Student: A histidine sits on a strand of this target, between a valine and an arginine. The target is an acyl-CoA-associated DUF35 OB-fold domain-containing protein from Actinomycetes, and the binder is a 72-residue minibinder.

Target: MTATYLDEDWLLVPKLAPSTTDDPLTPLYAGAAAGALVLPFCLACDLPLELEQRVCDGCATAGPVWRQVEPRGSVHSVTVVHRLEPGLIRTTEPYPVADVELHSGHRLVLGPLHPTKTAPAIGDPVTIGFRRLGAVALPAFAPSETEDSP

Starting binder: GFELRIELLPGTSARLLRAVAKEFIHDVPVRARKNPKSREALEKLARAIDEAIDAHFESDDNKEITFRIRDD

Tutor: That is the target's H82, on the strand that pairs with the binder's first strand. The binder's first helix lies alongside. All structures and outcomes here are computed rather than measured.

Student: The first trial combines E7D, V20P, E23Q and V30K. I claim it binds better than the starting baseline. Do you agree?

Tutor: No, it is predicted to bind far worse, with no reliable pose. The binder's V20 rests against the target's V81 and V97. Proline there probably disrupts the helix, though four simultaneous replacements obscure the cause.

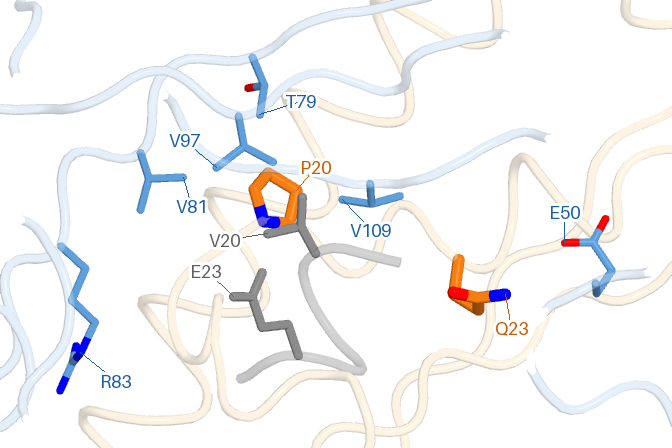
V20P and E23Q near the target's V81, R83 and V97, with old side chains gray, new ones orange and target residues blue. These views use one predicted model apiece and draw its polar contacts as dashes; the discussion ignores those that don't recur across predictions.

Student: Is the variant with F2N, F24Y, D27E and R31W a stronger binder or a weaker one?

Tutor: Weaker, by prediction, and its placement is uncertain. Asparagine may miss the broad contact that the binder's F2 makes with the target's E85, P86 and L88. Lengthening the binder's D27 could also strain its salt bridge to target R83.

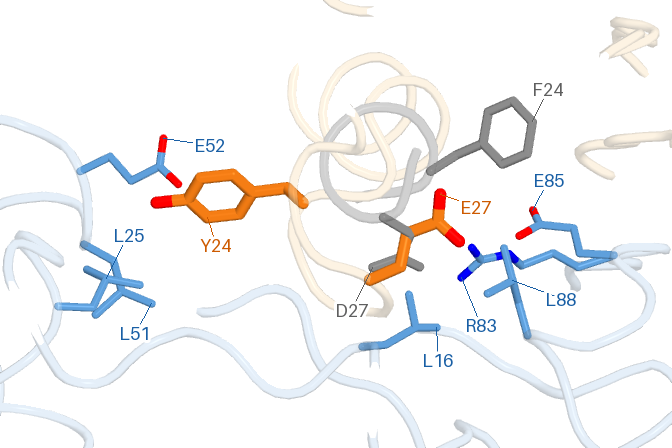
D27E and F24Y overlaid on the earlier pose, near target L16, R83 and E85.

Student: Do I6Y, L9F, P10G and R31Q push affinity up or down?

Tutor: Sharply down in the prediction, with no dependable pose. The binder's I6 and L9 both touch target T79, and two aromatic rings may crowd that strand.

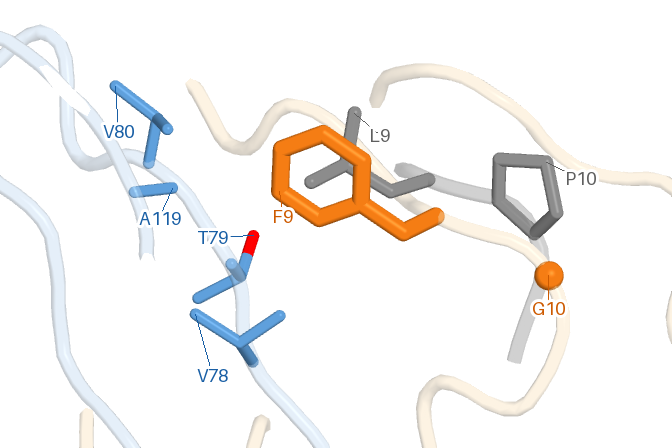
L9F and P10G near target V78, T79 and V80.

Student: Suppose I say F2Y, E3K, F24L and D27L improve binding.

Tutor: I disagree; predicted binding is worse, and the pose is unresolved. Leucine at binder position 27 cannot keep the salt bridge to target R83, which is one plausible cost among several.

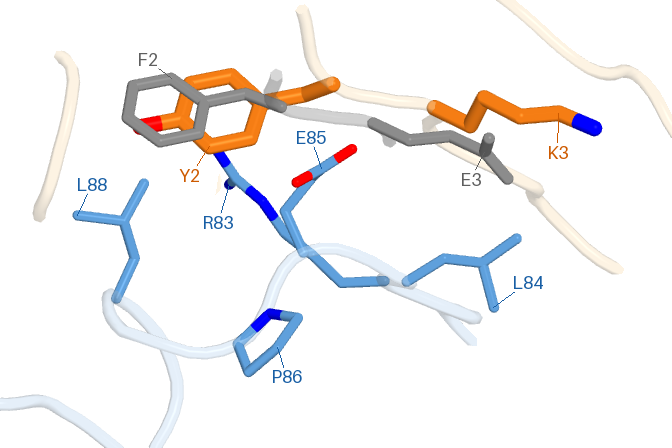
F2Y and E3K beside target R83, L84, E85 and P86.

Student: Which describes E3K with L16Y, stronger or weaker?

Tutor: Much weaker, as modelled, without a trustworthy pose. The binder's L16 nestles among the target's S77, V78, T79, V97 and V109, where tyrosine may be too large. The binder's E3 bonds to target L84 through its backbone, so the charge reversal is harder to interpret.

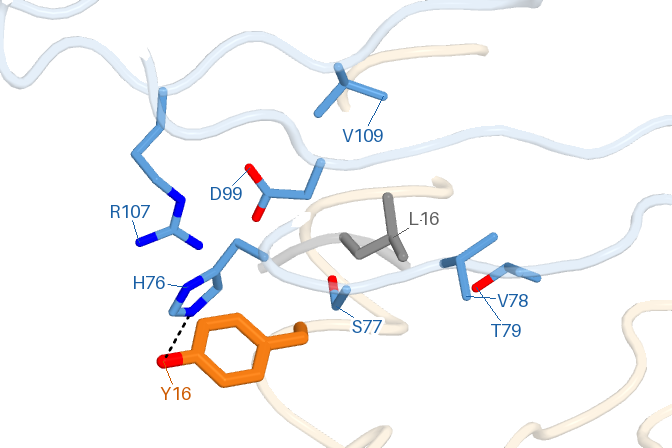
L16Y among target S77, V78, T79 and V109.

Student: What is your view of E3D with L16I, up or down?

Tutor: Predicted affinity goes down, and no convincing pose emerges. Isoleucine matches leucine in size but branches nearer the backbone, so shape may matter in this pocket. Aspartate, a poor strand former, could contribute too.

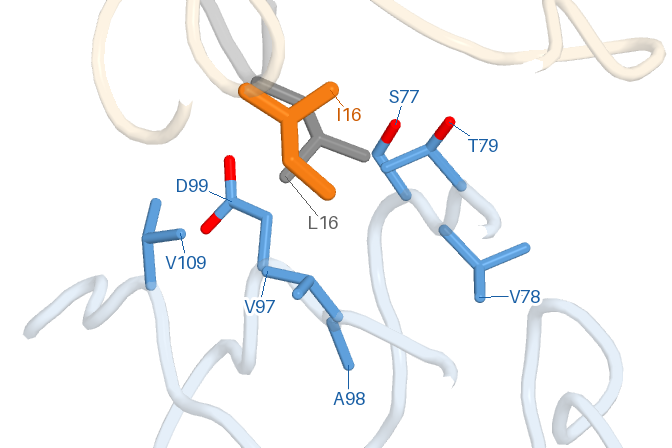
L16I among target S77, T79, V97 and V109.

Student: My claim is that S13T with R31D binds better. Agree or disagree?

Tutor: Agree, it is predicted to bind better and becomes the baseline. The binder's T13 keeps the backbone hydrogen bond to target S77 and now packs against it too, plausibly through its extra methyl. Meanwhile, binder positions 31 and 30 lose contact with target L88 and L16, respectively. Neither replacement can take sole credit.

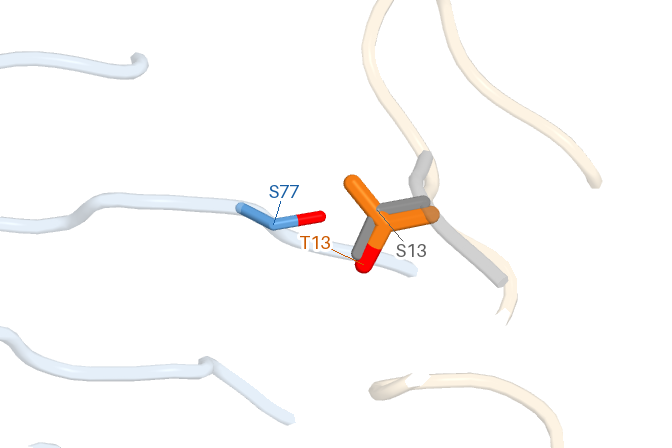
S13T beside target S77.

Student: Do T13S and L16Q make a stronger binder or a weaker one?

Tutor: A weaker one, computationally. The binder's Q16 hydrogen-bonds to target S77 and the backbone of V97, but loses leucine's packing against V97 and V109. Binder positions 11 and 13 also lose their backbone bonds to S77. New polar bonds apparently do not make up for those losses.

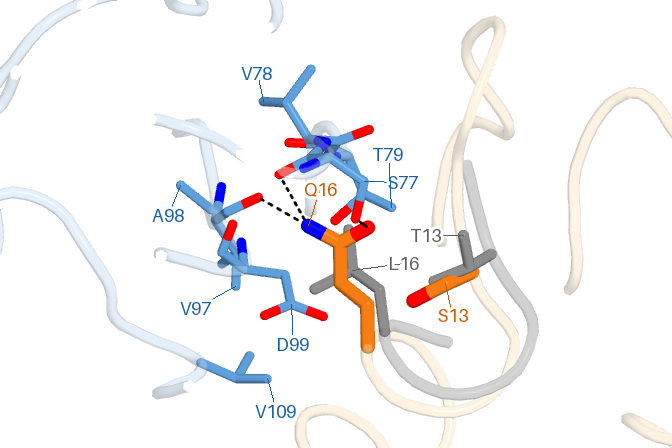
L16Q and T13S near target S77, V97, D99 and V109.

Student: Which way do L4M, E7L, G11P and A19N move affinity?

Tutor: Far down, says the prediction, which leaves the pose in doubt. Leucine cannot make the side-chain hydrogen bond from binder E7 to target H82. Proline restricts the loop that bonds to target S77, and asparagine puts a polar group against target V109. Any of these could matter.

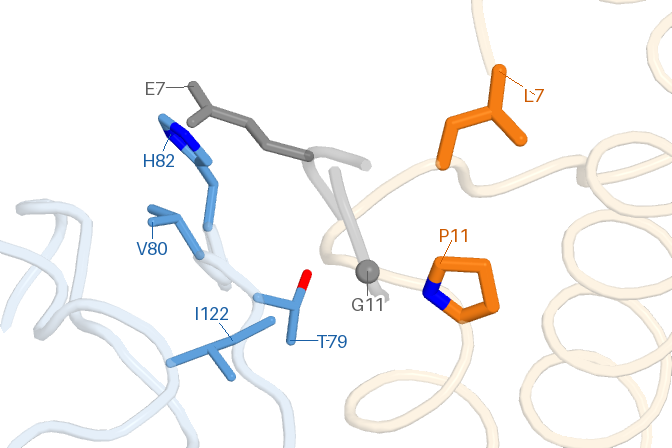
E7L and G11P overlaid on the earlier pose, near target T79, V80 and H82.

Student: I propose that F2Y with H56V beats the baseline.

Tutor: The prediction agrees, and both replacements carry forward. The binder's Y2 keeps the ring contacts with target E85, P86 and L88, while its E3 gains packing against target L84. Position 56, in the binder's second helix, has no steady target contact before or after, so the contacts explain little.

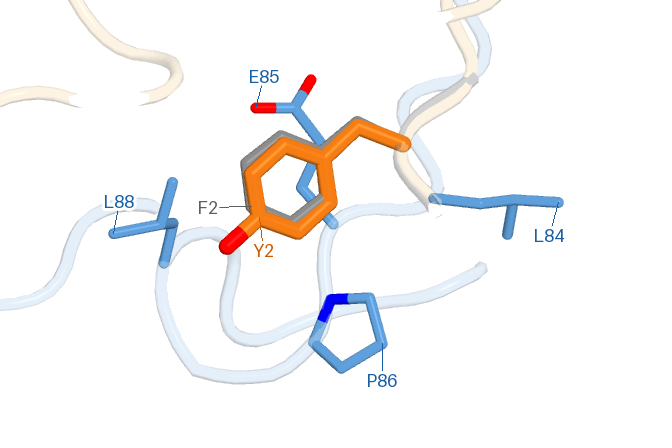
F2Y beside target L84, E85, P86 and L88.

Student: Is L17V with F24W stronger or weaker?

Tutor: Far weaker in the model, with no credible pose. The binder's F24 lies against target E85, whereas its L17 makes no steady target contact. Valine might unsettle the binder's helix, or the larger ring might fit poorly in this sequence; this trial cannot separate them.

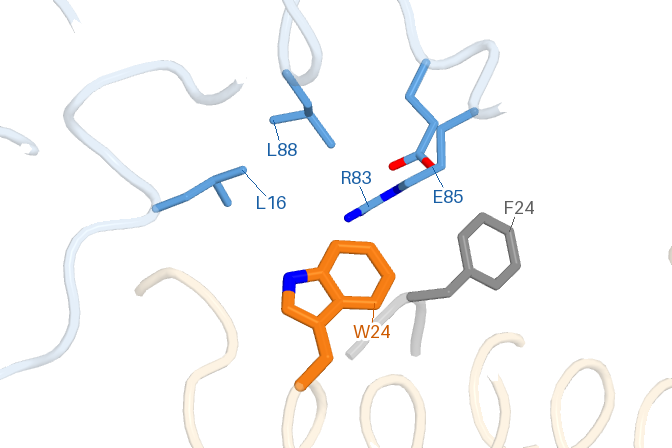
F24W overlaid on the earlier pose, near target R83, E85 and L88.

Student: Do I6V, E7N, L9Q and F24N raise affinity or lower it?

Tutor: They are expected to lower it greatly, and the pose is uncertain. Three replacements shorten side chains or make them polar along target V78 to H82, and the fourth removes the ring beside target E85. Lost packing is a plausible reason.

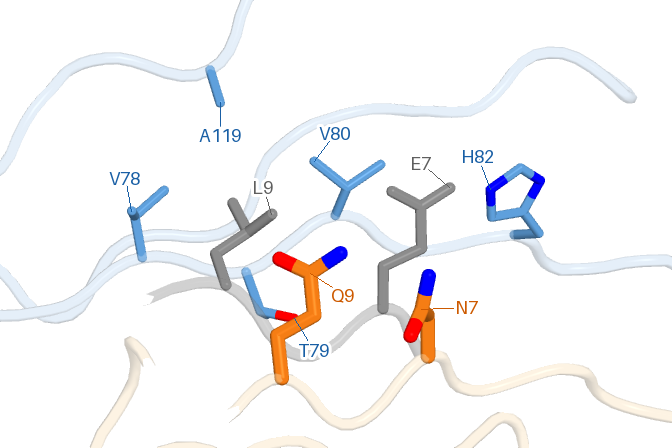
E7N and L9Q overlaid on the earlier pose, near target V78, V80 and H82.

Student: Here is a claim: Y2R, E7I, L9F and E23Y give a better binder.

Tutor: Disagree; predicted binding is far worse, with no settled placement. The binder gives up its ring at position 2 and its glutamate beside target H82. Every variant so far that alters binder E7 or L9 fares badly, though always with other changes.

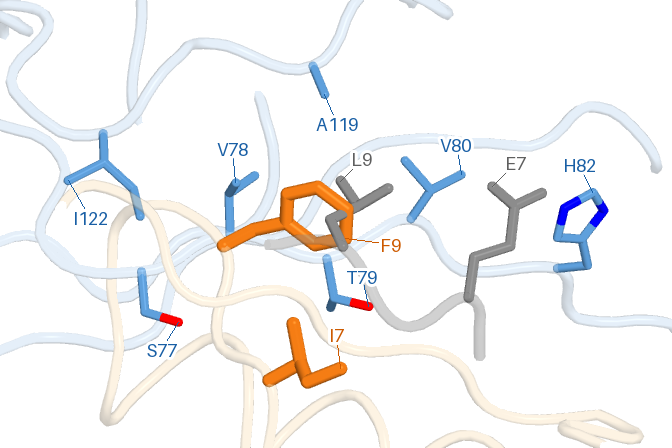
E7I and L9F overlaid on the earlier pose, near target V78, T79 and H82.

Student: Stronger or weaker with T12I, E23Q, P29G and E58G?

Tutor: Stronger, by prediction, so this becomes the baseline. The binder's I12 loses threonine's hydrogen bond to the target's V78 backbone, Q23 only grazes target R83, and G29 and G58 make no steady contact. Elsewhere, binder V30 regains target L16, and binder D31 gains a salt bridge to target K15 and packing on L88. Removing proline may let the helix settle there, but that is an inference.

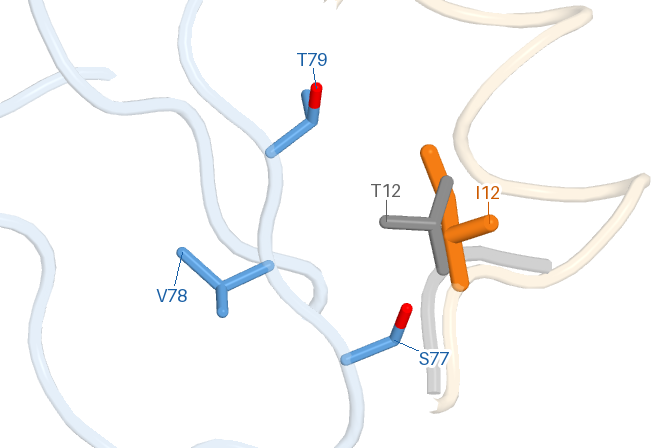
T12I beside target S77, V78 and T79.

Student: How do Y2D, R5Y, E7A and R15H shift affinity?

Tutor: Steeply down, as computed, with no reliable pose. The binder's R15 forms salt bridges with target E50 and D99 and hydrogen-bonds to the backbone of R107. Histidine is shorter and mostly neutral, so it probably cannot substitute. Both binder side chains bonding to target H82, R5 and E7, change as well.

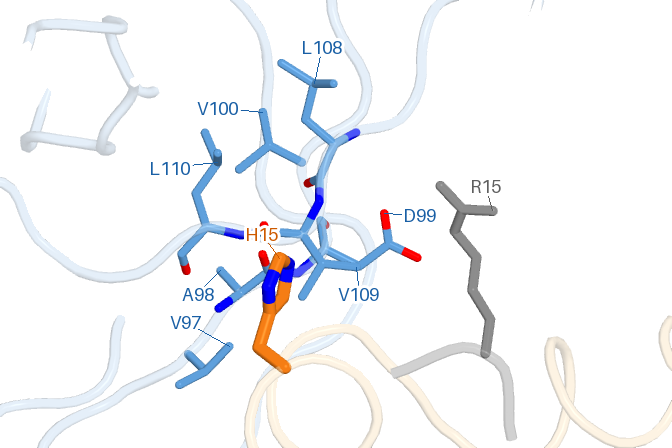
R15H overlaid on the earlier pose, near target D99, L108 and V109.

Student: I say F24W, H26R, S38A and E40R bind better. Do you agree?

Tutor: Yes, predicted binding improves, and all four enter the baseline. The binder's W24 packs against target R83 and hydrogen-bonds to E85, using a ring NH that phenylalanine lacks. Binder Y2 loses contact with target P86, and the other three replacements make no steady target contact. Since F24W also appears in the poor L17V variant, suspicion there shifts toward valine, although the backgrounds differ.

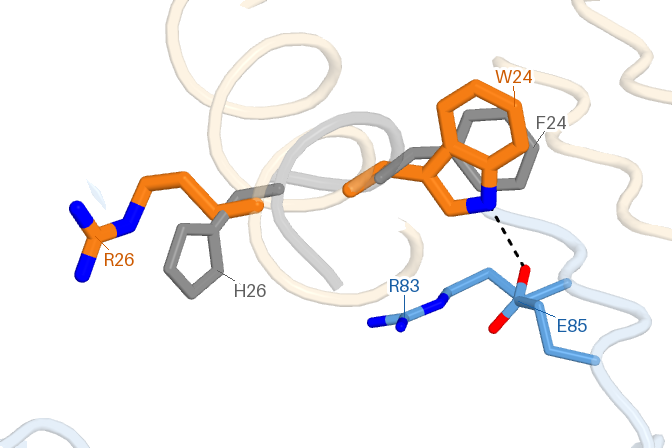
F24W and H26R, with target R83 and E85.

Student: Does A52I with D72N make the binder stronger or weaker?

Tutor: Neither; predicted binding is about equal, so the baseline stays. These positions, in the binder's second helix and at its tail, have no steady target contact in either version.

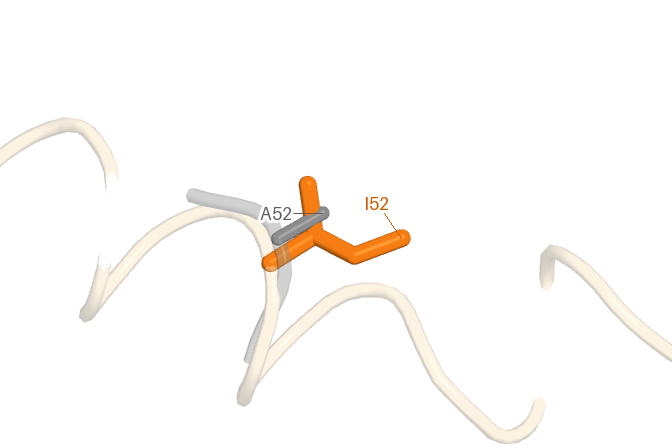
A52I, with no target residue close enough to draw.

Student: What is your opinion of E3I, E7Q, L16F and D27E, up or down?

Tutor: Far down in the prediction, without a dependable pose. Phenylalanine may overfill the pocket that binder L16 occupies, echoing tyrosine. The acidic partners of target H82 and R83 also change, so the blame remains unassigned.

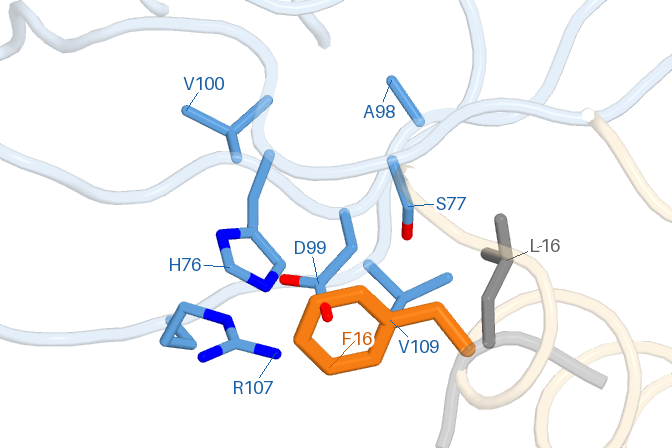
L16F overlaid on the earlier pose, near target S77, D99 and V109.

Student: I claim I6V with A19L is a better binder. Agree or disagree?

Tutor: Disagree; it is predicted to bind far worse, and the pose shifts. The binder's V6 no longer holds target T79. Its L19 still touches target V109, but binder L16, V20 and V30 lose target V97, V81 and K15, respectively. The larger residue may wedge the helix away while the shorter one loosens the strand.

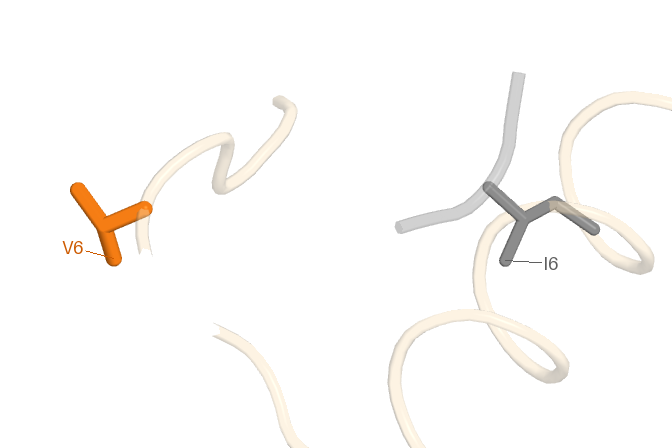
I6V with the old binder laid onto the new pose, and no target residue close enough to draw.

Student: Which design comes out best overall?

Tutor: The baseline established with F24W, H26R, S38A and E40R. It also carries F2Y, T12I, S13T, E23Q, P29G, R31D, H56V and E58G. It is predicted to bind far better than the start, with a confidently modelled interface.

Its sequence is: GYELRIELLPGITARLLRAVAKQWIRDVGVDARKNPKARRALEKLARAIDEAIDAVFGSDDNKEITFRIRDD

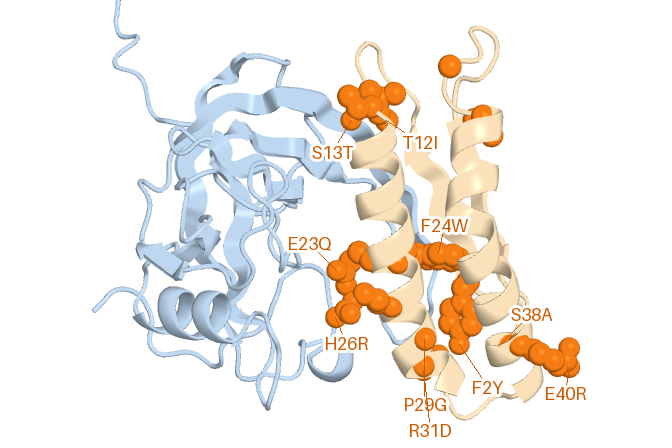
The whole final complex, with the target pale blue, the binder pale orange and side chains that differ from the start as orange spheres.

Student: So what does this target want from a binder?

Tutor: The predictions favor a strand whose positions 3, 5 and 7 pair through the backbone with target L84, H82 and V80, with binder R5 and E7 also bonding to H82. They favor an aromatic ring at binder position 2, and aliphatic side chains at 4, 6 and 9 against target R83, T79 and V78.

On the binder's helix, they favor L16, a small A19 and V20 over the patch around target V81, V97 and V109. Around that patch, binder R15 meets target E50 and D99, W24 meets R83 and E85, D27 meets R83, and D31 meets K15, with V30 beside target L16.

Most replacements come in groups, so the cautions are tentative. The predictions disfavor aromatic, polar or beta-branched residues at binder position 16, extra bulk at 19, proline at 20, shortening I6, and giving up the hydrogen bonds and salt bridges of E7, R15 and D27.